User: The target is a bacterial Peptidase M15A C-terminal domain-containing protein: MITLTEYYMGRDREFPEEFEGANVEHNAKFLLHQVNGLLKSLNIDNVEVRSGWRPRVINEKVGGSSRSYHIVGRAIDIADPLGGLGIILSQNPEKLRAHQLWLEDPQKTKTWVHLDNGIRKDRESRIFLP
The starting minibinder has 71 residues: SDDDEDSPKGAANKRLLKRLLAELFRANPDASDEELQALSIAIMVKNGISAMVFSRVGRVSYAEFMAAKAQ

Folding the sequences together gives this model.
């Protein structure tokens, strides 16, 4: 199970005003409920958070979109160095939907998977293109 | 389930995959992560290994390779 501590990566203490102002704790609790539910439904454990909550300055440094769901605690990147998790998630769009999650196209993220609970145009695959 | 790593088929696939990935990594010490991923997925497909076994075993095997490389 992914914890809030793993998701925050210490950034909640480094940027406390932005953390509170963007309502990150509320959003992150909901996101991790959805993500941990998805992982449990697939019998996946022992995952590594590549990126969790991203304050705006961190988001800019990593080249993220100014509208990234990471900024508001609604997206997570999970390490996937050999691509196995991306394959599993792509094969289970019904589970992505059941947990209200979107998967970024694994061909664009190759060594991680990006999941978010953002508002997007509906697609049966639950996969979006950046 | 039939494809979990504790089933007889899953345990055999786990051992096979560990050996094949170790051989792959040894043969390709300078390959990029993207190259290793493509070759590893080809191994999974060729040998009929489920994505679940691949994901679990691959993560451990990759971490072991990276740890050995850092020494």
């Amino acid at each position: 199970m992914i914890t809030l501590t793993e998701y925050y990566m210490g950034r909640d203490r480094e940027f406390p005003e932005e953390f509170e102002g963007a309502n990150v704790e509320h959003n992150a609790k909901f996101l991790l409920h959805q993500v941990n539910g998805l992982l449990k439904s697939l019998n996946i454990d022992n995952v590594e958070v590549r990126s969790g909550w991203r304050p705006r300055v961190i988001n800019e440094k990593v080249g993220g979109s100014s509208r990234s769901y990471h900024i508001v605690g609604r997206a997570i990147d999970i390490a996937d160095p050999l691509g196995g998790l991306g394959i599993i998630l792509s094969q289970n769009p019904e589970k992505l939907r059941a947990h209200q999650l979107w998967l970024e196209d694994p061909q664009k993220t190759k060594t991680w998977v990006h999941l978010d609970n953002g508002i997007r145009k509906d697609r049966e695959s639950r996969i979006f293109l950046p | 389930s039939d494809d979990d790593e504790d089933s007889p088929k899953g345990a055999a696939n786990k051992r096979l995959l560990k050996r094949l990935l170790a051989e792959l990594f040894r043969a390709n010490p300078d390959a990029s992560d993207e190259e290793l991923q493509a070759l590893s997925i080809a191994i999974m497909v060729k040998n009929g290994i489920s994505a679940m076994v691949f994901s679990r075993v691959g993560r451990v095997s990759y971490a072991e390779f990276m740890a050995a490389k850092a020494q």
Where do they meet?

Reply: Every structure and outcome here is computed, not measured. The site centres on the target's Pro81–Gly83 loop and the adjoining helix bearing Gly84, Ile87 and Ile88. Binder helices 2 and 3 cover this patch, also reaching the target's Lys110 and Asn43–Asn46 loop. Each mutant adds binder substitutions to the template, the best design so far, and is compared with it.

User: Tell me plainly whether Q37K helps or harms binding.

Reply: It is predicted to help, and joins the template. In binder helix 2, Gln37 lies against target Leu82 and Gly83 and hydrogen-bonds to the Pro81 and Lys110 backbones. Lysine adds positive charge and keeps all but the Pro81 bond, so the contacts alone don't explain the gain.

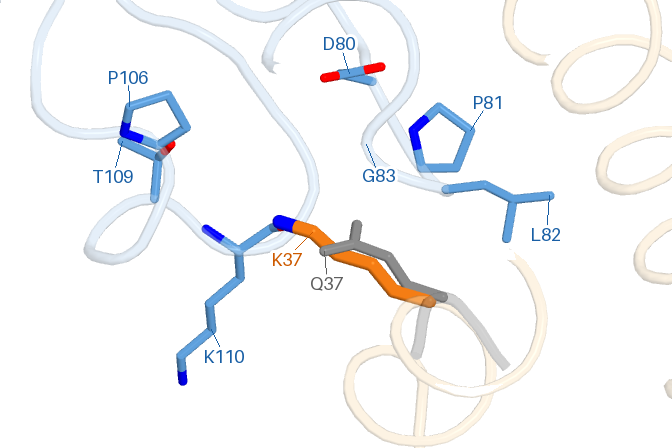
Q37K, with the old side chain gray, the new one orange, and target residues including Pro81, Leu82 and Lys110 blue. Each close-up shows one of several predicted models, with close polar atoms joined by dashes; the description keeps to bonds found in a majority of the models.

User: How would R59K+Y62F change the interaction?

Reply: It would weaken it greatly, by prediction. In binder helix 3, Arg59 bonds to the target's Asn46 backbone, while Tyr62 rests on target Pro81 and Leu82. The mutant has no reliable placement, and losing either the guanidinium or the hydroxyl could be responsible.

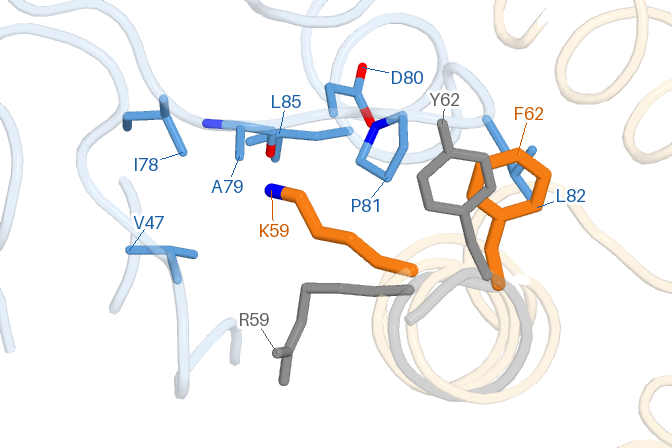
R59K+Y62F laid onto the template's pose, near target Asp80, Pro81 and Leu82.

User: Does K37R+F54Y give better affinity than the template has?

Reply: Yes, better predicted affinity, and both carry forward. Binder Arg37 keeps lysine's contacts and adds packing against target Lys110. In helix 3, Tyr54 retains phenylalanine's contacts with target Leu82 and Gly84, reaches Ile87, and hydrogen-bonds to the Leu82 backbone, presumably through its hydroxyl. Binder Phe25 loses touch with target Leu82. Neither substitution can take sole credit.

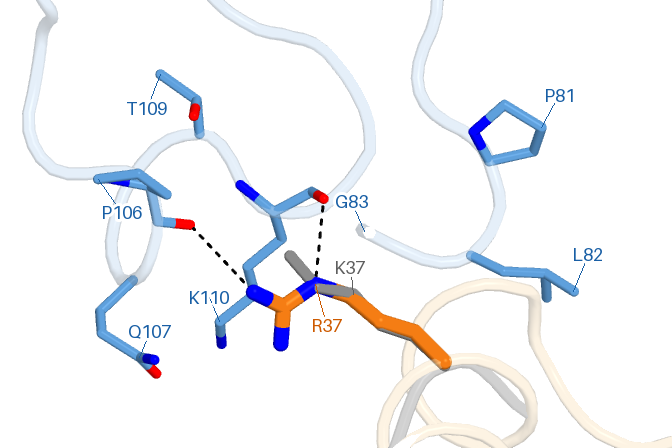
K37R beside target Leu82, Gly83 and Lys110.

User: Does N13D help or harm binding?

Reply: It harms predicted binding badly, leaving no dependable pose. Binder Asn13, in helix 1, has no steady target contact, so the interface offers no explanation. The new charge might disturb the binder's own fold.

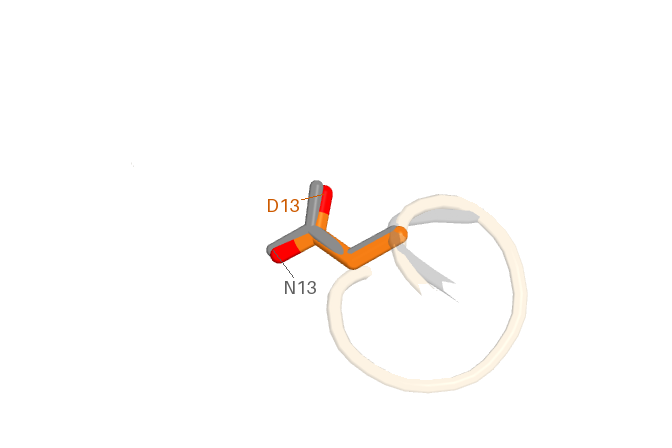
N13D laid onto the template's pose, with no target residue close enough to draw.

User: What would L36I do to the interaction?

Reply: It is expected to weaken it sharply. Leu36, in binder helix 2, only grazes target Leu82, yet with isoleucine the placement becomes uncertain. Branching next to the backbone may suit this helix poorly.

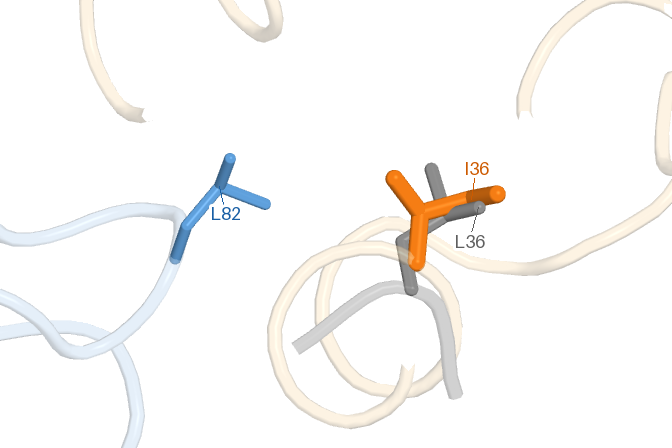
L36I laid onto the template's pose, near target Leu82.

User: Does S55D improve on the template's affinity?

Reply: Yes, modelled affinity improves, making this the new template. Ser55, in binder helix 3, touches target Gly84. Aspartate also reaches target Ile88 and hydrogen-bonds to the Leu85 backbone, plausibly because backbone amides at the start of a helix welcome a carboxylate. It sits near the like-charged target Asp80, but binder Arg59 gains a salt bridge to that residue and a bond to the target's Ala79 backbone, which may offset the repulsion.

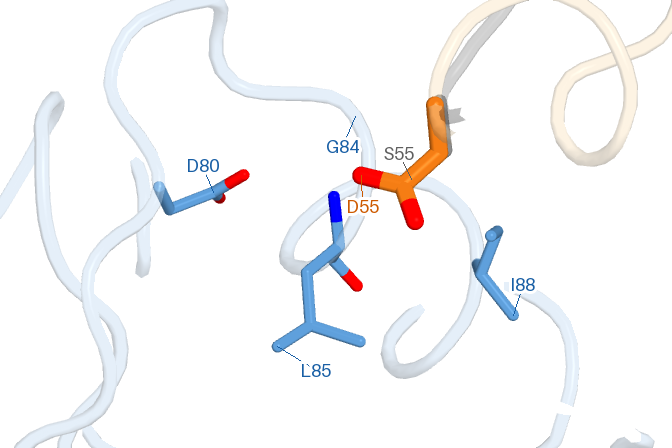
S55D among target Asp80, Gly84, Leu85 and Ile88.

User: Tell me whether L39K helps or harms.

Reply: Neither, really, in the prediction, so the template keeps Leu39. Neither leucine nor lysine makes lasting target contact from this spot in binder helix 2.

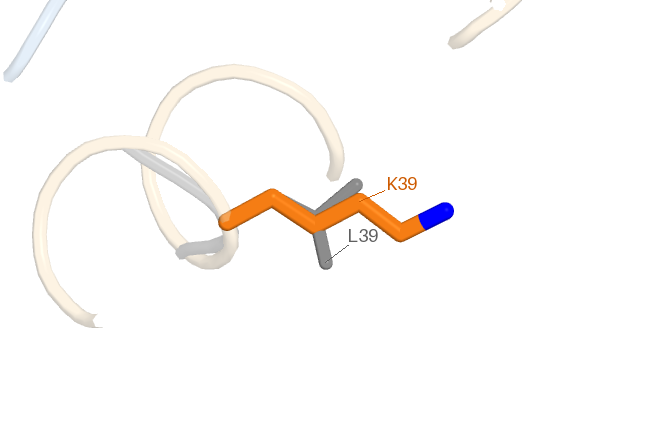
L39K, with no target residue close enough to draw.

User: How would V60A change the interaction?

Reply: It would weaken it, as modelled. Neither valine nor alanine steadily touches the target from this helix 3 position, but neighbouring binder Arg59 loses its salt bridge to target Asp80. Valine's bulk may help keep the helix positioned.

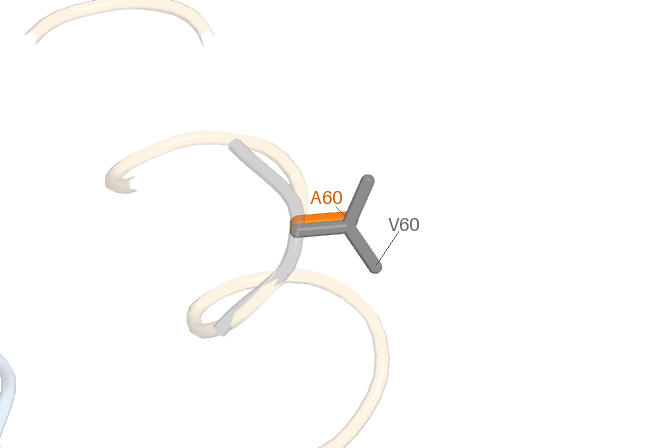
V60A, with no target residue near enough to show.

User: Does M52R+A68R give better affinity?

Reply: No, far poorer predicted affinity. Binder Met52 nestles against target Ile44 and Ile88, while Ala68, further along helix 3, has no regular contact. The mutant cannot be placed with confidence, and this pair alone cannot show which arginine is at fault.

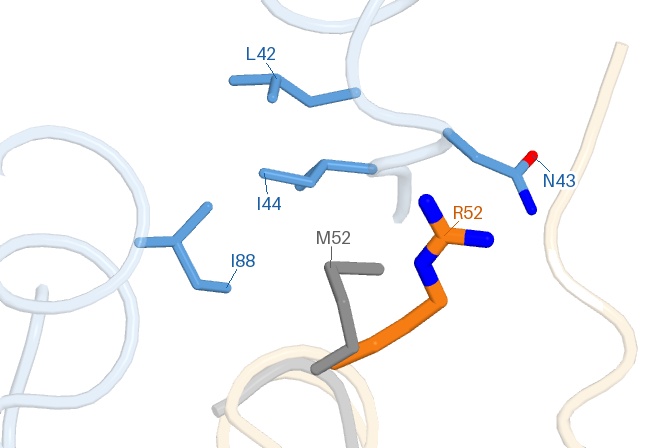
M52R laid onto the template's pose, near target Asn43, Ile44 and Ile88.

User: Does M52Y+R59Y help or harm?

Reply: It harms computed binding severely, with no trustworthy pose. Bulky rings replace both the binder's flexible Met52, against target Ile44 and Ile88, and its Arg59, bonded to target Ala79 and Asp80. Tyrosine cannot form that salt bridge, though either substitution could contribute.

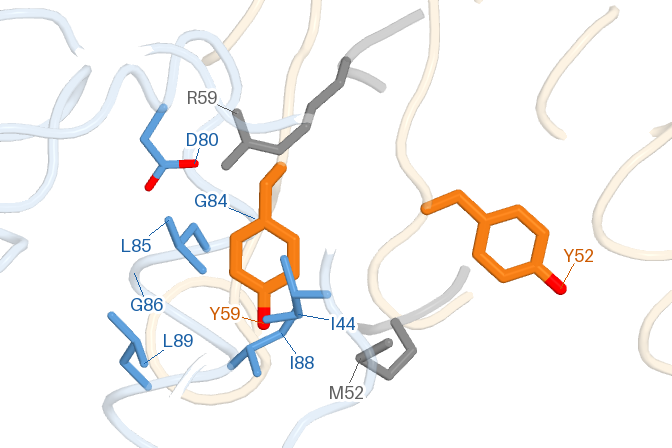
M52Y+R59Y laid onto the template's pose, near target Ile44, Asp80 and Ile88.

User: How would R37H affect the interaction?

Reply: It is predicted to weaken it greatly. Binder Arg37 lies along target Leu82, Gly83 and Lys110, bonding to the Lys110 backbone, whereas histidine yields no clear placement. Glutamine, lysine and arginine all make that bond, so the shorter, stiffer histidine may lack the reach.

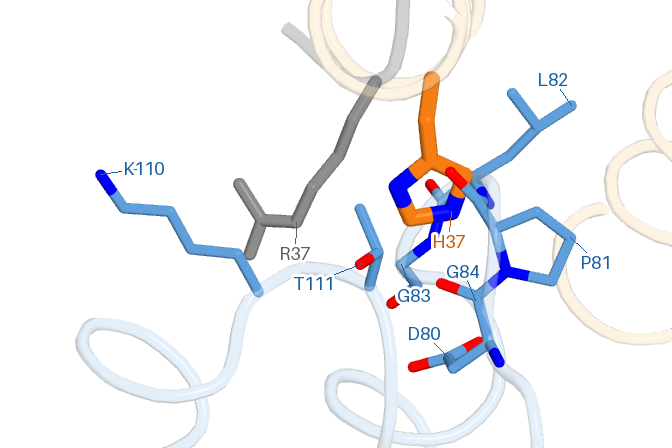
R37H laid onto the template's pose, near target Leu82, Gly83 and Lys110.

User: Does A42P beat the template's affinity?

Reply: No, expected affinity is much poorer, and the pose is unreliable. Binder Ala42 has no stable target contact, but proline lacks the amide hydrogen a helix needs. It probably distorts helix 2, where neighbouring Ile41 and Met44 meet target Ile87.

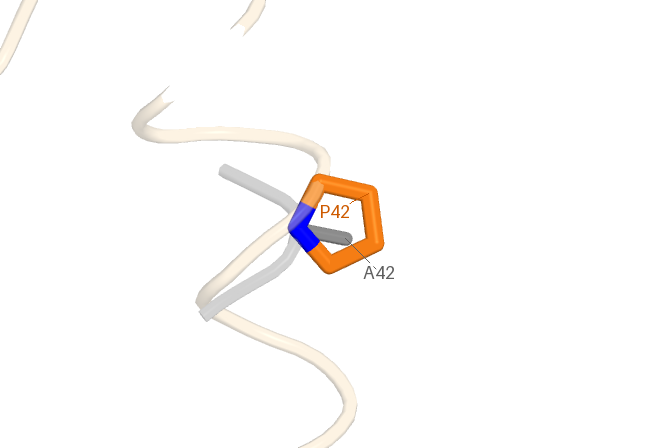
A42P laid onto the template's pose, with no target residue near enough to show.

User: Plainly, does D55E+R59L help or harm?

Reply: It does great harm to predicted binding, and no convincing pose emerges. Glutamate lengthens the binder side chain that bonds to target Leu85, while leucine cannot replace Arg59's bonds to target Ala79 and Asp80. That could leave two acids facing each other uncompensated, although the substitutions aren't separated here.

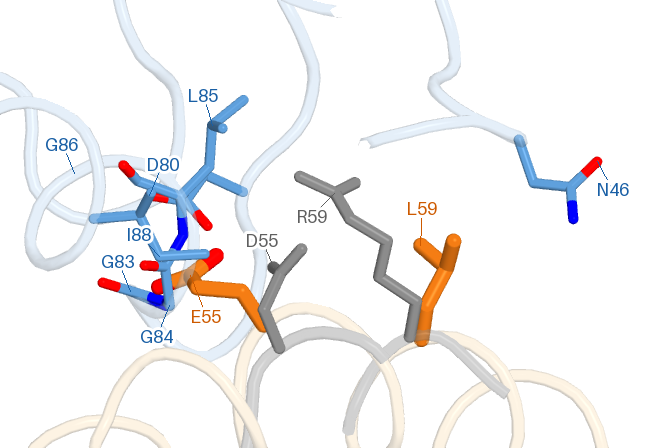
D55E+R59L laid onto the template's pose, near target Asp80, Gly84 and Leu85.

User: How would L39K+M52R change the interaction?

Reply: It likely wouldn't change it, by prediction, and the template stays. Binder Lys39 again makes no steady contact. Arg52 trades methionine's packing on target Ile44 and Ile88 for contact with Asn43 and hydrogen bonds to the Leu42 and Asn43 backbones, apparently an even exchange. This casts suspicion on A68R in M52R+A68R, unless Lys39 compensates here.

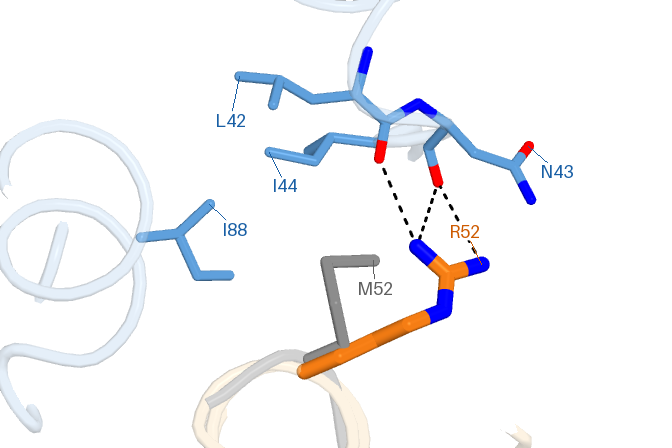
M52R beside target Leu42, Asn43, Ile44 and Ile88.

User: Does Y62L+F65R give better affinity than the template?

Reply: No, far poorer computed affinity, with the placement in doubt. The binder loses Tyr62's ring against target Pro81 and Leu82, and aromatic rings generally pair well with proline. Binder Phe65 has no consistent target contact but might support helix 3, so either loss could matter.

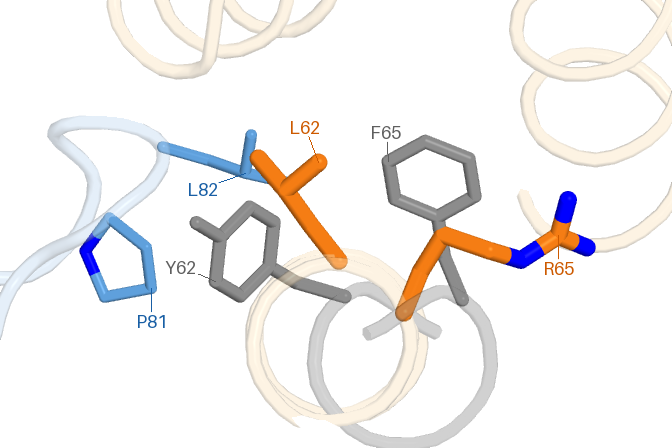
Y62L+F65R laid onto the template's pose, near target Pro81 and Leu82.

User: Tell me whether R59K alone helps or harms.

Reply: It harms predicted binding greatly. Binder Arg59 bonds to the target's Ala79 backbone and Asp80 side chain, whereas lysine merely brushes target Ile44, Asn46 and Val47. Positive charge alone seems insufficient, probably because arginine's longer, forked side chain can engage both partners.

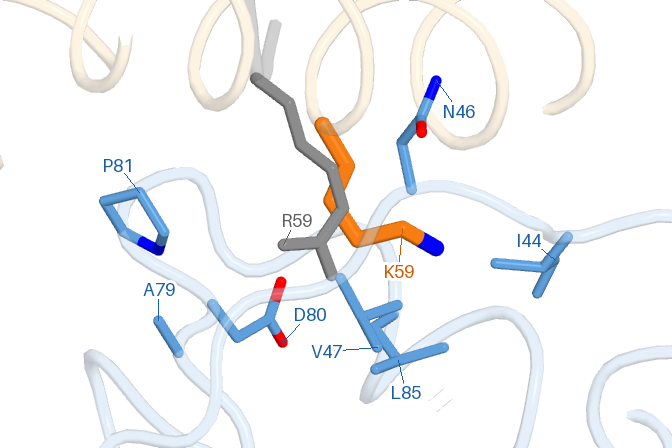
R59K among target Ile44, Asn46, Val47, Ala79 and Asp80.

User: Which design is best overall?

Reply: The one carrying Q37R+F54Y+S55D, predicted to bind far better than the start: SDDDEDSPKGAANKRLLKRLLAELFRANPDASDEELRALSIAIMVKNGISAMVYDRVGRVSYAEFMAAKAQ

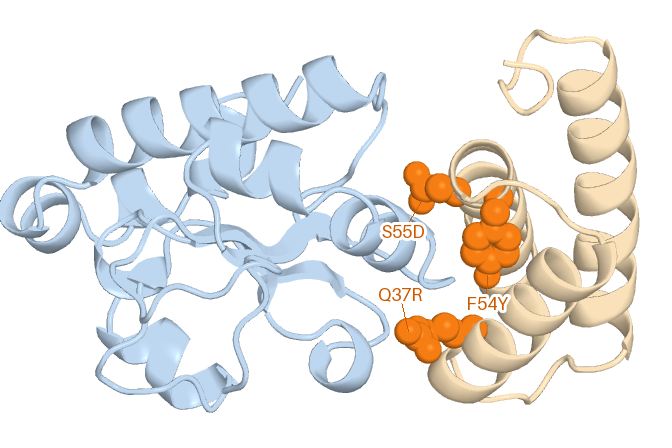
The whole final complex, with the target pale blue, the binder pale orange, and Q37R+F54Y+S55D as orange spheres.

User: What does this target want from a binder?

Reply: The predictions favor nonpolar packing surrounded by hydrogen bonds to the target's backbone. Binder Phe25, Ser40 and Tyr62 cover target Leu82 in the final model, while binder Ile41, Met44 and Ala51 cover target Ile87.

On the binder, they favor a long, positive hydrogen-bond donor at 37, aspartate at 55 facing the start of the target helix, and specifically arginine at 59 for target Ala79 and Asp80. Binder Tyr54 adds a backbone bond, though its benefit is seen only together with Arg37, and binder Arg56 engages target Asn43 and Asp45. Position 52 accepts methionine or, alongside Lys39, arginine.

They disfavor replacing the binder's Arg59, histidine at 37 and proline within helix 2. Even the mild-looking N13D, L36I and V60A lower predicted binding, so a position with little target contact is not necessarily free to change.